# An antibody Fv against a bacterial oxidative damage protection protein

This site on a bacterial oxidative damage protection protein asks a binder to handle opposite charges at close quarters. Its helices mix acidic and basic side chains with aromatic ones, beside a largely nonpolar loop, so a charge that suits one neighbor may repel the next.

Target sequence: MPDVTCVRCGQTRAGFERPPFPGAIGARIVAEVCQSCWGDWLKQQTMLINHYGLNVRDQRAKEFLYGELEKFLFTSAPQS

Starting design: VH: QVQLTESGPGLVAPSQSLSITCTVSGFSLSKDLVHWVRQPPGKGLEWLVVIYANGSADYNSALKSRLSISKDNSKSQVFLKMNSLQTDDTAMYYCARNHSMEYWGQGTTLTVSS VL: DIELTQSPATLSVTPGDSVSLSCRASQSVDDMLHWYQQKSHESPRLLIKYVLLLESGIPSRFSGSGSGTDFTLSINSVETEDFGMYFCQQSEELPLTFGGGTKLEIK

This is the structural model for those sequences.
């Protein structure tokens, strides 16, 4: 698997050969995000779903989660 | 806060090359991406290219043979080059930050004319 | 490439009217649809991302709806500062593409 210098954690770790998400967000993840930080997002996503009681088939919940994904991966301070 | 500023030659003859610069502040090019978008006078917006934090790029396929993008993280500058200019390349050229493009520069006008 | 077709091309209204601007995609863009405002001689301004998410600092009279191929930007009680161009943009695939725009003008 190709390495990436992750914009979220700052570490050079295993990245993705194929996007784990569609579209422009997916293209950015392949370029900039490691598998570990993507996994941390999936955990955060689960927490948000449970905390707010989101129905993931609901359009408002989907758009909320897209916004949270952006904040988590691309605007949050690095974590180790 | 976040600021982007485009600069370029203004007027260029057909068949020559464009070189324009986006100077950024309030964020790091090593951690964020930048788009270039153009707008012909009185017309809509056309996305050209994105350069990612790691320096890789994705180009609009319609223009890919004529475009190249690079950057200097230490100078906070992104460089766009377009070859083989024609009159229909006349436009306002903007740089914008992030895949959602919430921050835009003021734009720089390019006129391609004899 | 995904084409975005905006209608109407021009919408003439009186301040206080409520309006809807249409954006239709040539193929599904899921909820990867965003709206921009551009006033004369200004850069585009992001209003709404992912169909529904109002950007910080944007008045609550703006709202979005739709999914897939048919999307709407609504302005409840248009104010004089709202006149200008409105563009939709998709991020479901590269190249990113914009609609041709709707001009909102005073009647």
């Amino acid at each position: 698997m190709p390495d990436v210098t992750c914009v979220r954690c700052g570490q050079t770790r295993a990245g993705f050969e194929r996007p784990p998400f569609p579209g422009a967000i997916g293209a950015r993840i392949v370029a900039e995000v490691c598998q570990s930080c993507w996994g941390d997002w999936l955990k955060q996503q689960t927490m948000l779903i449970n905390h707010y009681g989101l129905n993931v088939r609901d359009q408002r919940a989907k758009e909320f989660l897209y916004g949270e994904l952006e904040k988590f991966l691309f605007t949050s301070a690095p974590q180790s | 806060q976040v600021q982007l500023t485009e600069s370029g030659p203004g007027l260029v003859a057909p068949s020559q090359s464009l070189s324009i610069t986006c100077t950024v502040s309030g964020f790091s090019l090593s951690k964020d991406l930048v788009h270039w978008v153009r707008q012909p006078p009185g017309k809509g917006l056309e996305w050209l290219v994105v350069i990612y934090a790691n320096g890789s790029a994705d180009y609009n396929s319609a223009l890919k043979s004529r475009l190249s993008i690079s950057k200097d993280n230490s100078k906070s500058q992104v460089f766009l080059k377009m070859n083989s200019l024609q009159t229909d390349d006349t436009a306002m050229y903007y740089c914008a930050r992030n895949h959602s493009m919430e921050y835009w520069g003021q734009g720089t006008t390019l006129t391609v004319s004899s | 490439d995904i084409e975005l077709t905006q209608s109407p091309a021009t919408l003439s209204v009186t301040p206080g009217d409520s309006v809807s601007l249409s954006c239709r995609a040539s193929q599904s863009v899921d909820d990867m649809l965003h709206w921009y405002q551009q006033k004369s001689h200004e850069s585009p301004r992001l209003l709404i991302k992912y169909v529904l998410l109002l950007e910080s600092g944007i008045p609550s009279r703006f709202s979005g709806s739709g999914s897939g191929t048919d999307f709407t930007l609504s302005i409840n009680s248009v104010e004089t500062e709202d006149f200008g161009m409105y563009f939709c943009q998709q991020s479901e695939e590269l190249p990113l593409t914009f609609g041709g725009g709707t001009k909102l003008e005073i009647k």

Binder residues are marked VH or VL and numbered sequentially along each chain, without an antibody numbering scheme; unmarked residues are the target's. Each round modifies the reference, meaning the best design so far. Every structure, and every gain, loss or tie, is a computed estimate rather than a measurement.

## The heavy chain around Arg28

Round 1 makes VH H99E. The histidine packs against Ile25, Glu70 and Phe74 and hydrogen-bonds to Arg28 and Glu70. The substitution is expected to leave affinity intact, and the reference stays. The glutamate rests against Ala24, Ile25 and Arg28 without either hydrogen bond, so those bonds appear dispensable.

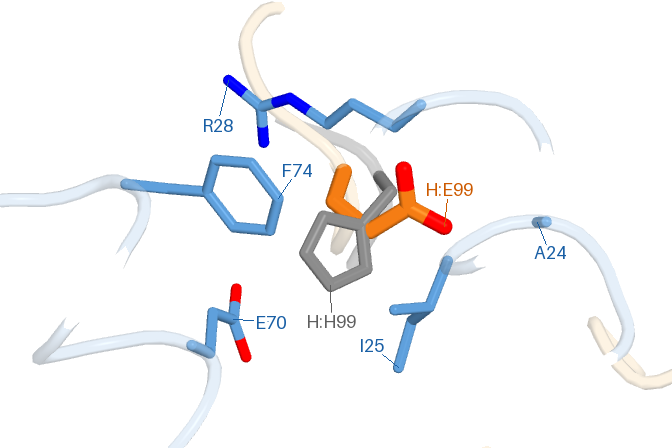
VH H99E with Ala24, Ile25, Arg28, Glu70 and Phe74, showing the old side chain in gray, the new in orange and target residues in blue. Each close-up shows one of several predicted models, with close polar atoms joined by dashes; the text counts only contacts that most of the models share.

Round 2 tries VH Y52L, replacing a ring that lies across Ala27, Arg28, Ala31 and Glu32. Adding it should make binding much weaker, and it is dropped. No reliable binding arrangement emerges; leucine probably cannot cover the surface that the flat ring spans.

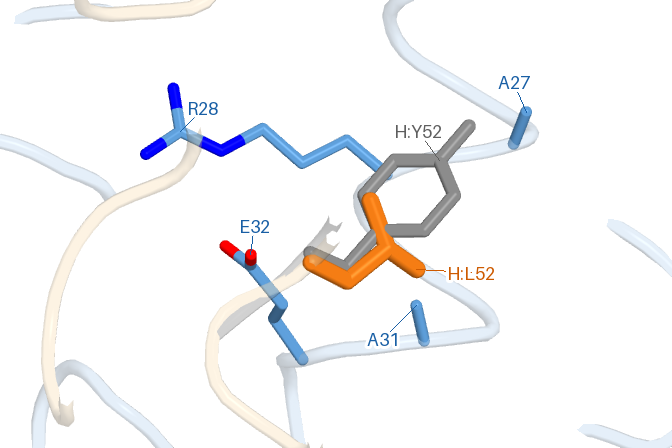
VH Y52L, superimposed on the reference, with Ala27, Arg28, Ala31 and Glu32.

## CDR-L1, CDR-L2 and CDR-H3

Round 3 combines VL D31H/M32F. The aspartate hydrogen-bonds to Gln59 and pairs with Lys62, but presses against the like-charged Glu63; the methionine touches Phe21 and Tyr66. This form is predicted to grip the target far less tightly and is set aside. Its placement is too uncertain to read contacts from, and neither substitution can be blamed alone.

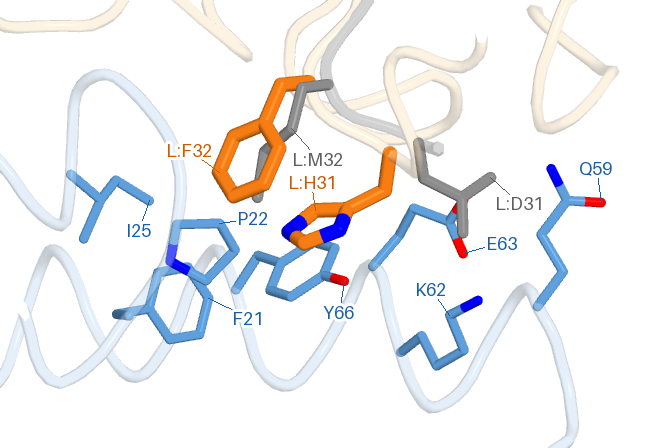
VL D31H/M32F, superimposed on the reference, with Phe21, Pro22, Ile25, Gln59, Lys62, Glu63 and Tyr66.

Round 4 tests VH H99Y/VL L52D. The histidine sits among Ile25, Arg28, Glu70 and Phe74, while the leucine leans on Gln59, Arg60 and Glu63. The computed verdict is a severely impaired binder, which is discarded. Again the model finds no dependable fit. Tyrosine may crowd its site, or aspartate may repel Glu63; the pair cannot tell us which.

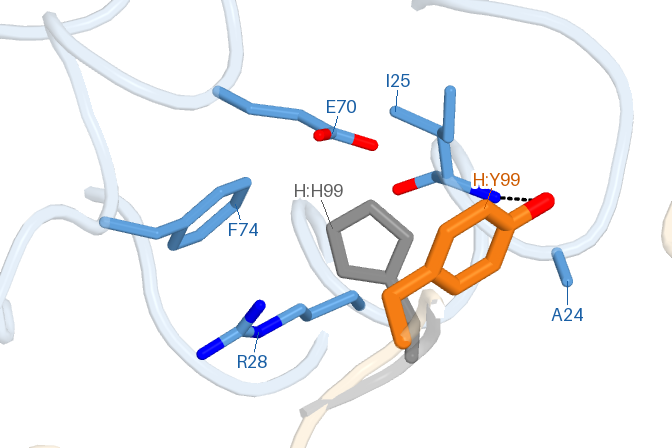
The VH H99Y substitution with Ala24, Ile25, Arg28, Glu70 and Phe74.

Round 5 makes VL L52R alone, at the same leucine beside Gln59, Arg60 and Glu63. It is predicted to be favorable for binding and becomes the reference. The arginine packs against Arg60 and Glu63 and forms a salt bridge with the latter, which plausibly outweighs the nearby positive charge of Arg60. VL Val51 takes over from VL Leu53 in touching Glu63, and VL Glu92 loses a backbone hydrogen bond to Gly23.

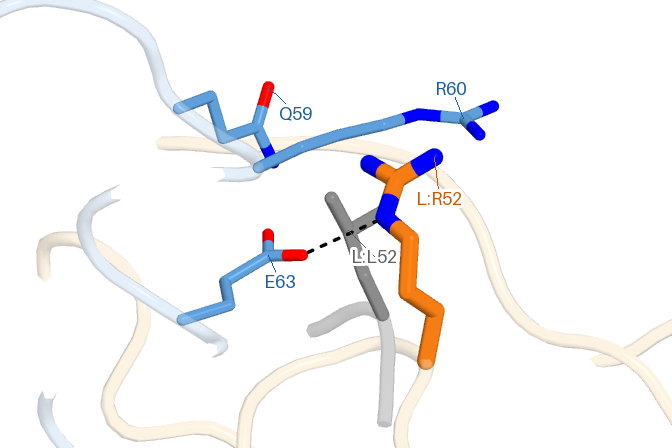
VL L52R with Gln59, Arg60 and Glu63.

Round 6 pairs VH H99E/VL M32F. The histidine now only grazes Ala24 and Glu70, and the methionine still meets Phe21 and Tyr66. The pair is expected to raise affinity, and both are carried forward. The glutamate packs against Ala24 and Ile25, while the phenylalanine adds Pro22 to the methionine's partners. A ring suits this nonpolar patch, and VH H99E was neutral earlier, which points toward the phenylalanine, though it is never tested alone.

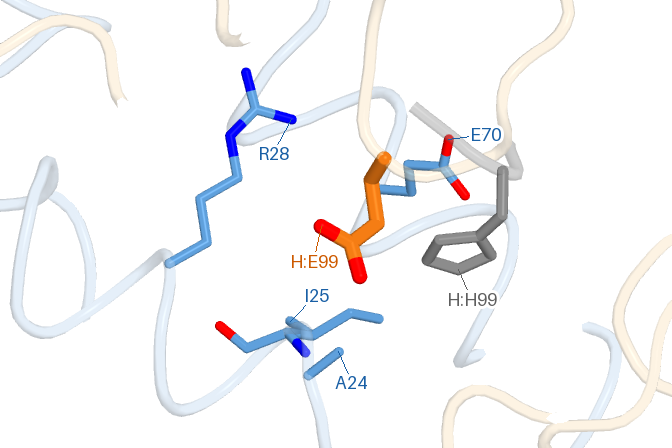
VH H99E, with the two designs superimposed, beside Ala24, Ile25, Arg28 and Glu70.

Round 7 introduces VL D30G, removing a salt bridge to Lys62 and a hydrogen bond to Tyr66. Adding this substitution should weaken binding greatly, so the aspartate stays. The variant has no trustworthy position on the target. Glycine can supply neither interaction and may also loosen the loop.

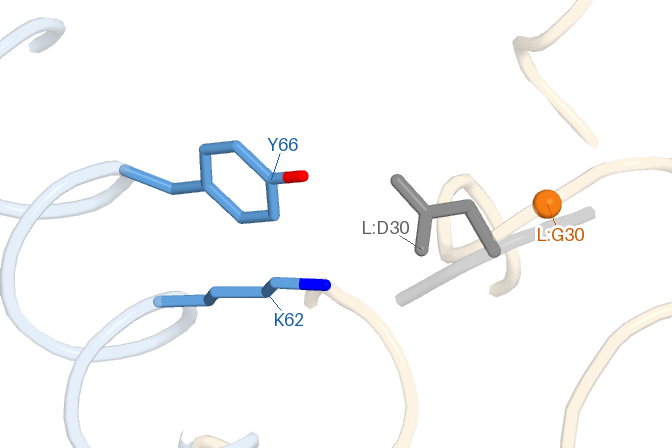
VL D30G with Lys62 and Tyr66.

## Around Ala24, Glu70 and Val7

Round 8 tries VL S91A, where the serine makes a backbone-to-backbone hydrogen bond with Ala24. This form is predicted to grip about as tightly, leaving the reference unchanged. The bond survives, so the hydroxyl seems unnecessary. Neighbors gain contacts with Gly23 and Ala24, while VL Tyr50 lets go of Ile25.

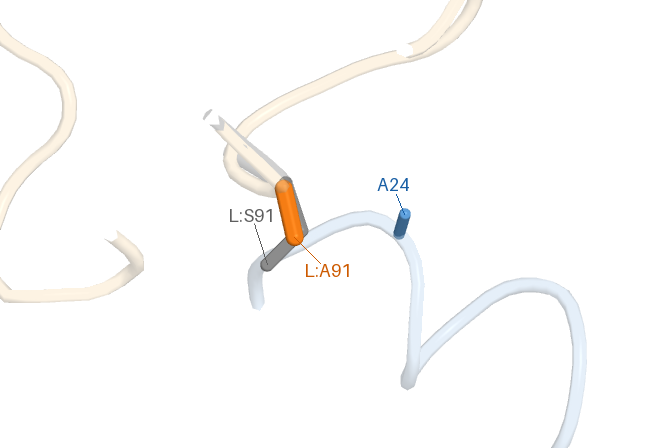
VL S91A with Ala24.

Round 9 makes VL Y50R. The tyrosine lies against Ile25, Tyr66 and Gly67 and hydrogen-bonds to Glu70. The modelled verdict is a badly impaired binder, and it is not kept. The arginine touches only Tyr66 and forms no salt bridge with Glu70. VL Asp30 also loses both polar contacts, and VH Asn54 its packing on Ala31, suggesting that the ring helps seat the wider interface.

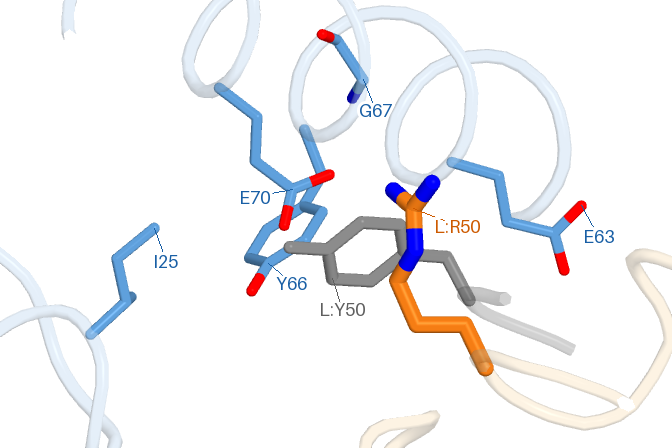
VL Y50R with Ile25, Glu63, Tyr66, Gly67 and Glu70.

Round 10 tests VH S30T, at a serine that just brushes Val7. The substitution is predicted to favor binding and joins the reference. Threonine touches Val7 just as faintly, so the contacts do not explain the gain.

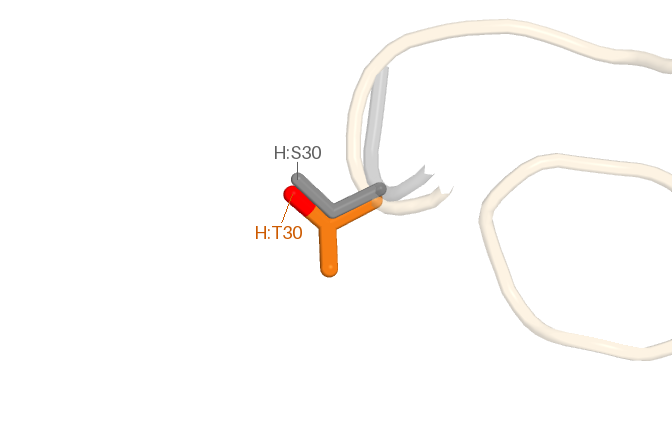
VH S30T, with no target residue near enough to draw.

Round 11 returns to the serine bonded to the Ala24 backbone, with VL S91T. This is expected to lower affinity, so serine remains. The backbone bond persists, and VH Glu99 gains contact with Ala24. Since alanine is tolerated, threonine's branching may fit poorly, though the contacts show no clear cause.

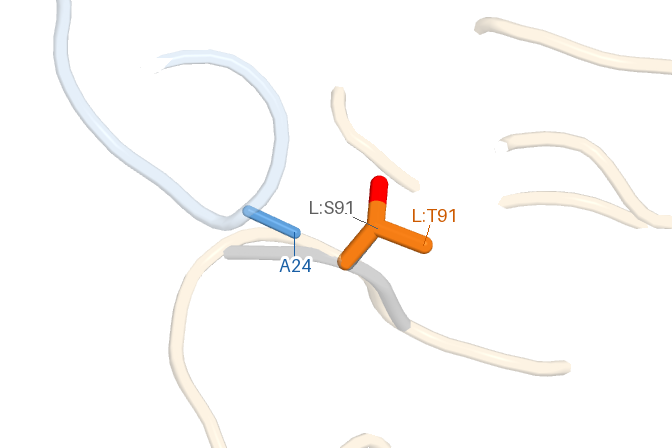
VL S91T with Ala24.

## The Glu63 patch

Round 12 makes VL D31N. The aspartate bonds to Gln59 and Lys62 and packs against Gln59, Tyr66 and the like-charged Glu63. Adding the substitution should tighten binding, and it is adopted. Asparagine gives up the hydrogen bond and salt bridge but still packs against Glu63 and Tyr66, and VL Asp30 now packs on Tyr66 too. Relieving repulsion with little change in size is apparently worth more than the lost bonds.

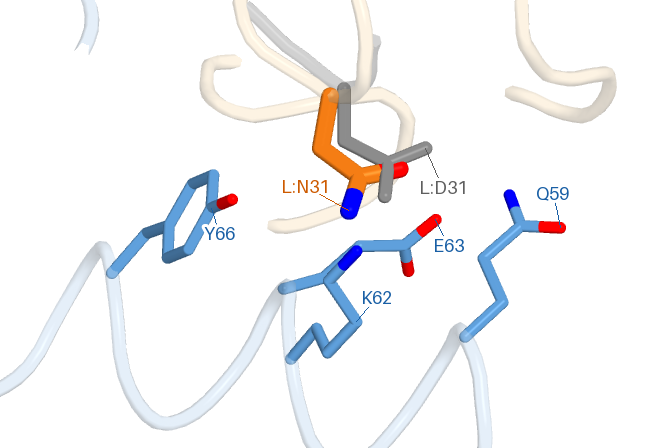
VL D31N with Gln59, Lys62, Glu63 and Tyr66.

Round 13 tries VL R52G, at the arginine that lies along Arg60 and pairs with Glu63. This form is predicted to grip less tightly, and arginine is retained. Glycine scarcely reaches Gln59 or Glu63; VL Asn31 and VL Val51 also leave Glu63, and VL Asp30 stops packing on Tyr66. The long cationic side chain seems to hold this patch together.

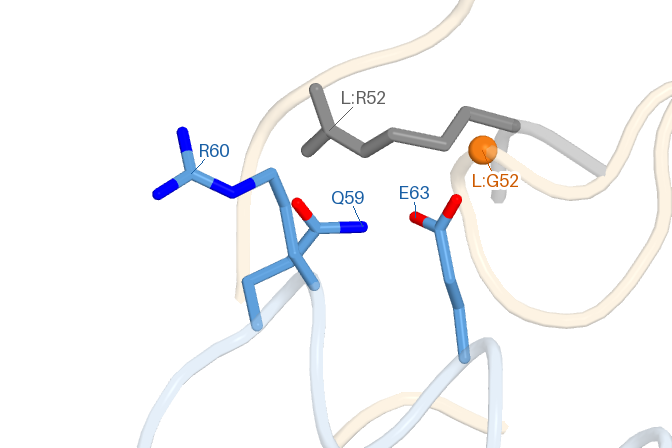
VL R52G with Gln59, Arg60 and Glu63.

## The edges near Val7, Ala24 and Ala31

Round 14 combines VH K31F/VL L94Q. The lysine lightly touches Val7 and Arg28, and the leucine packs against Ala24. The computed verdict is a greatly impaired binder, and both are dropped. The Fv docks differently, with the phenylalanine skimming Asn50 and the glutamine skimming Arg57. Either substitution could be responsible.

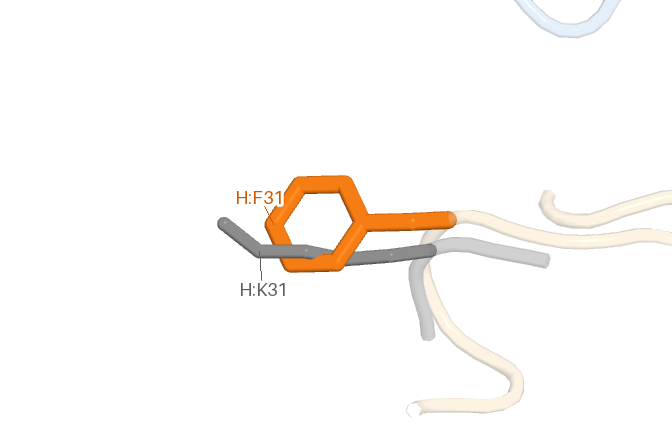
VH K31F, with the two designs superimposed and no target residue near enough to draw.

Round 15 makes VH N54D. The asparagine packs against Ala31 and hydrogen-bonds to its backbone. The substitution is predicted to be strongly unfavorable and is rejected. The binder shifts position, leaving the aspartate without a lasting contact. Aspartate lacks the amide's hydrogen-bond donor and would bring negative charge near Glu32, and either could explain the loss.

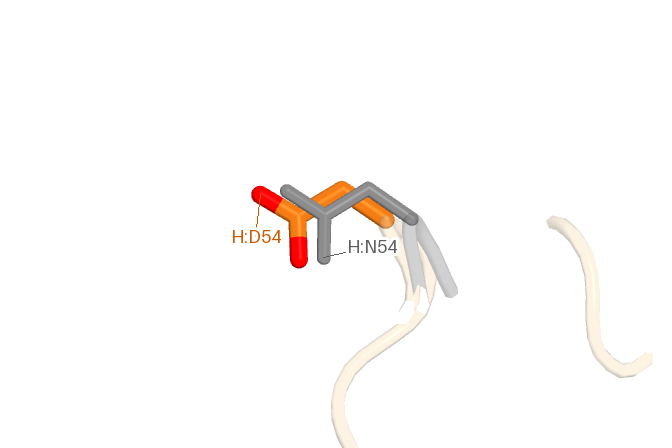
VH N54D, with the two designs superimposed and no target residue near enough to draw.

## What the target wants

The best design is the round 12 reference, carrying VH S30T/H99E and VL D31N/M32F/L52R. It is predicted to bind far better than the start, with a confidently modelled interface.

Its sequence: VH: QVQLTESGPGLVAPSQSLSITCTVSGFSLTKDLVHWVRQPPGKGLEWLVVIYANGSADYNSALKSRLSISKDNSKSQVFLKMNSLQTDDTAMYYCARNESMEYWGQGTTLTVSS VL: DIELTQSPATLSVTPGDSVSLSCRASQSVDNFLHWYQQKSHESPRLLIKYVRLLESGIPSRFSGSGSGTDFTLSINSVETEDFGMYFCQQSEELPLTFGGGTKLEIK

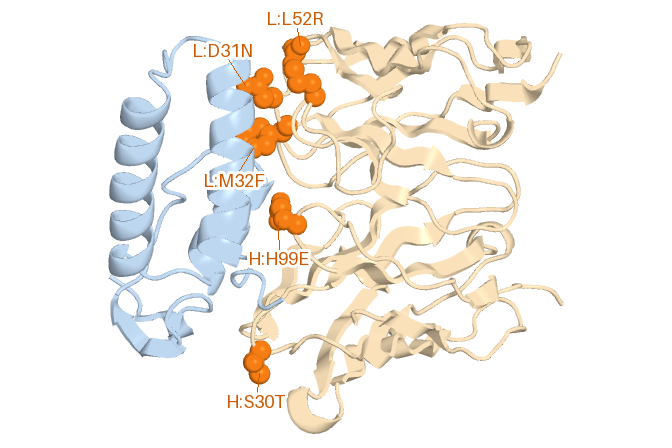
The whole final complex, with the target in pale blue, the binder in pale orange and side chains that differ from the start as orange spheres.

The predictions favor tyrosines at VH 52 and VL 50, each lying on a target helix, and are consistent with phenylalanine at VL 32 against Phe21, Pro22, Gly23 and Tyr66. They favor carefully placed charge: aspartate at VL 30 for Lys62, and arginine at VL 52 with neutral asparagine at VL 31 for Glu63. VH 54 prefers an amide for the Ala31 backbone, and VL 91 a small, unbranched residue. VH 99 accepts histidine or glutamate, while threonine at VH 30 helps for unclear reasons. The salt bridges from VH Asp32 to Arg28 and VL Lys49 to Glu70 are present in both the starting and final designs but remain untested.

The predictions argue against replacing either tyrosine with the nonaromatic residues tried, cutting VL 30 or VL 52 back to glycine, branching at VL 91, and placing acids at VH 54 or beside Glu63.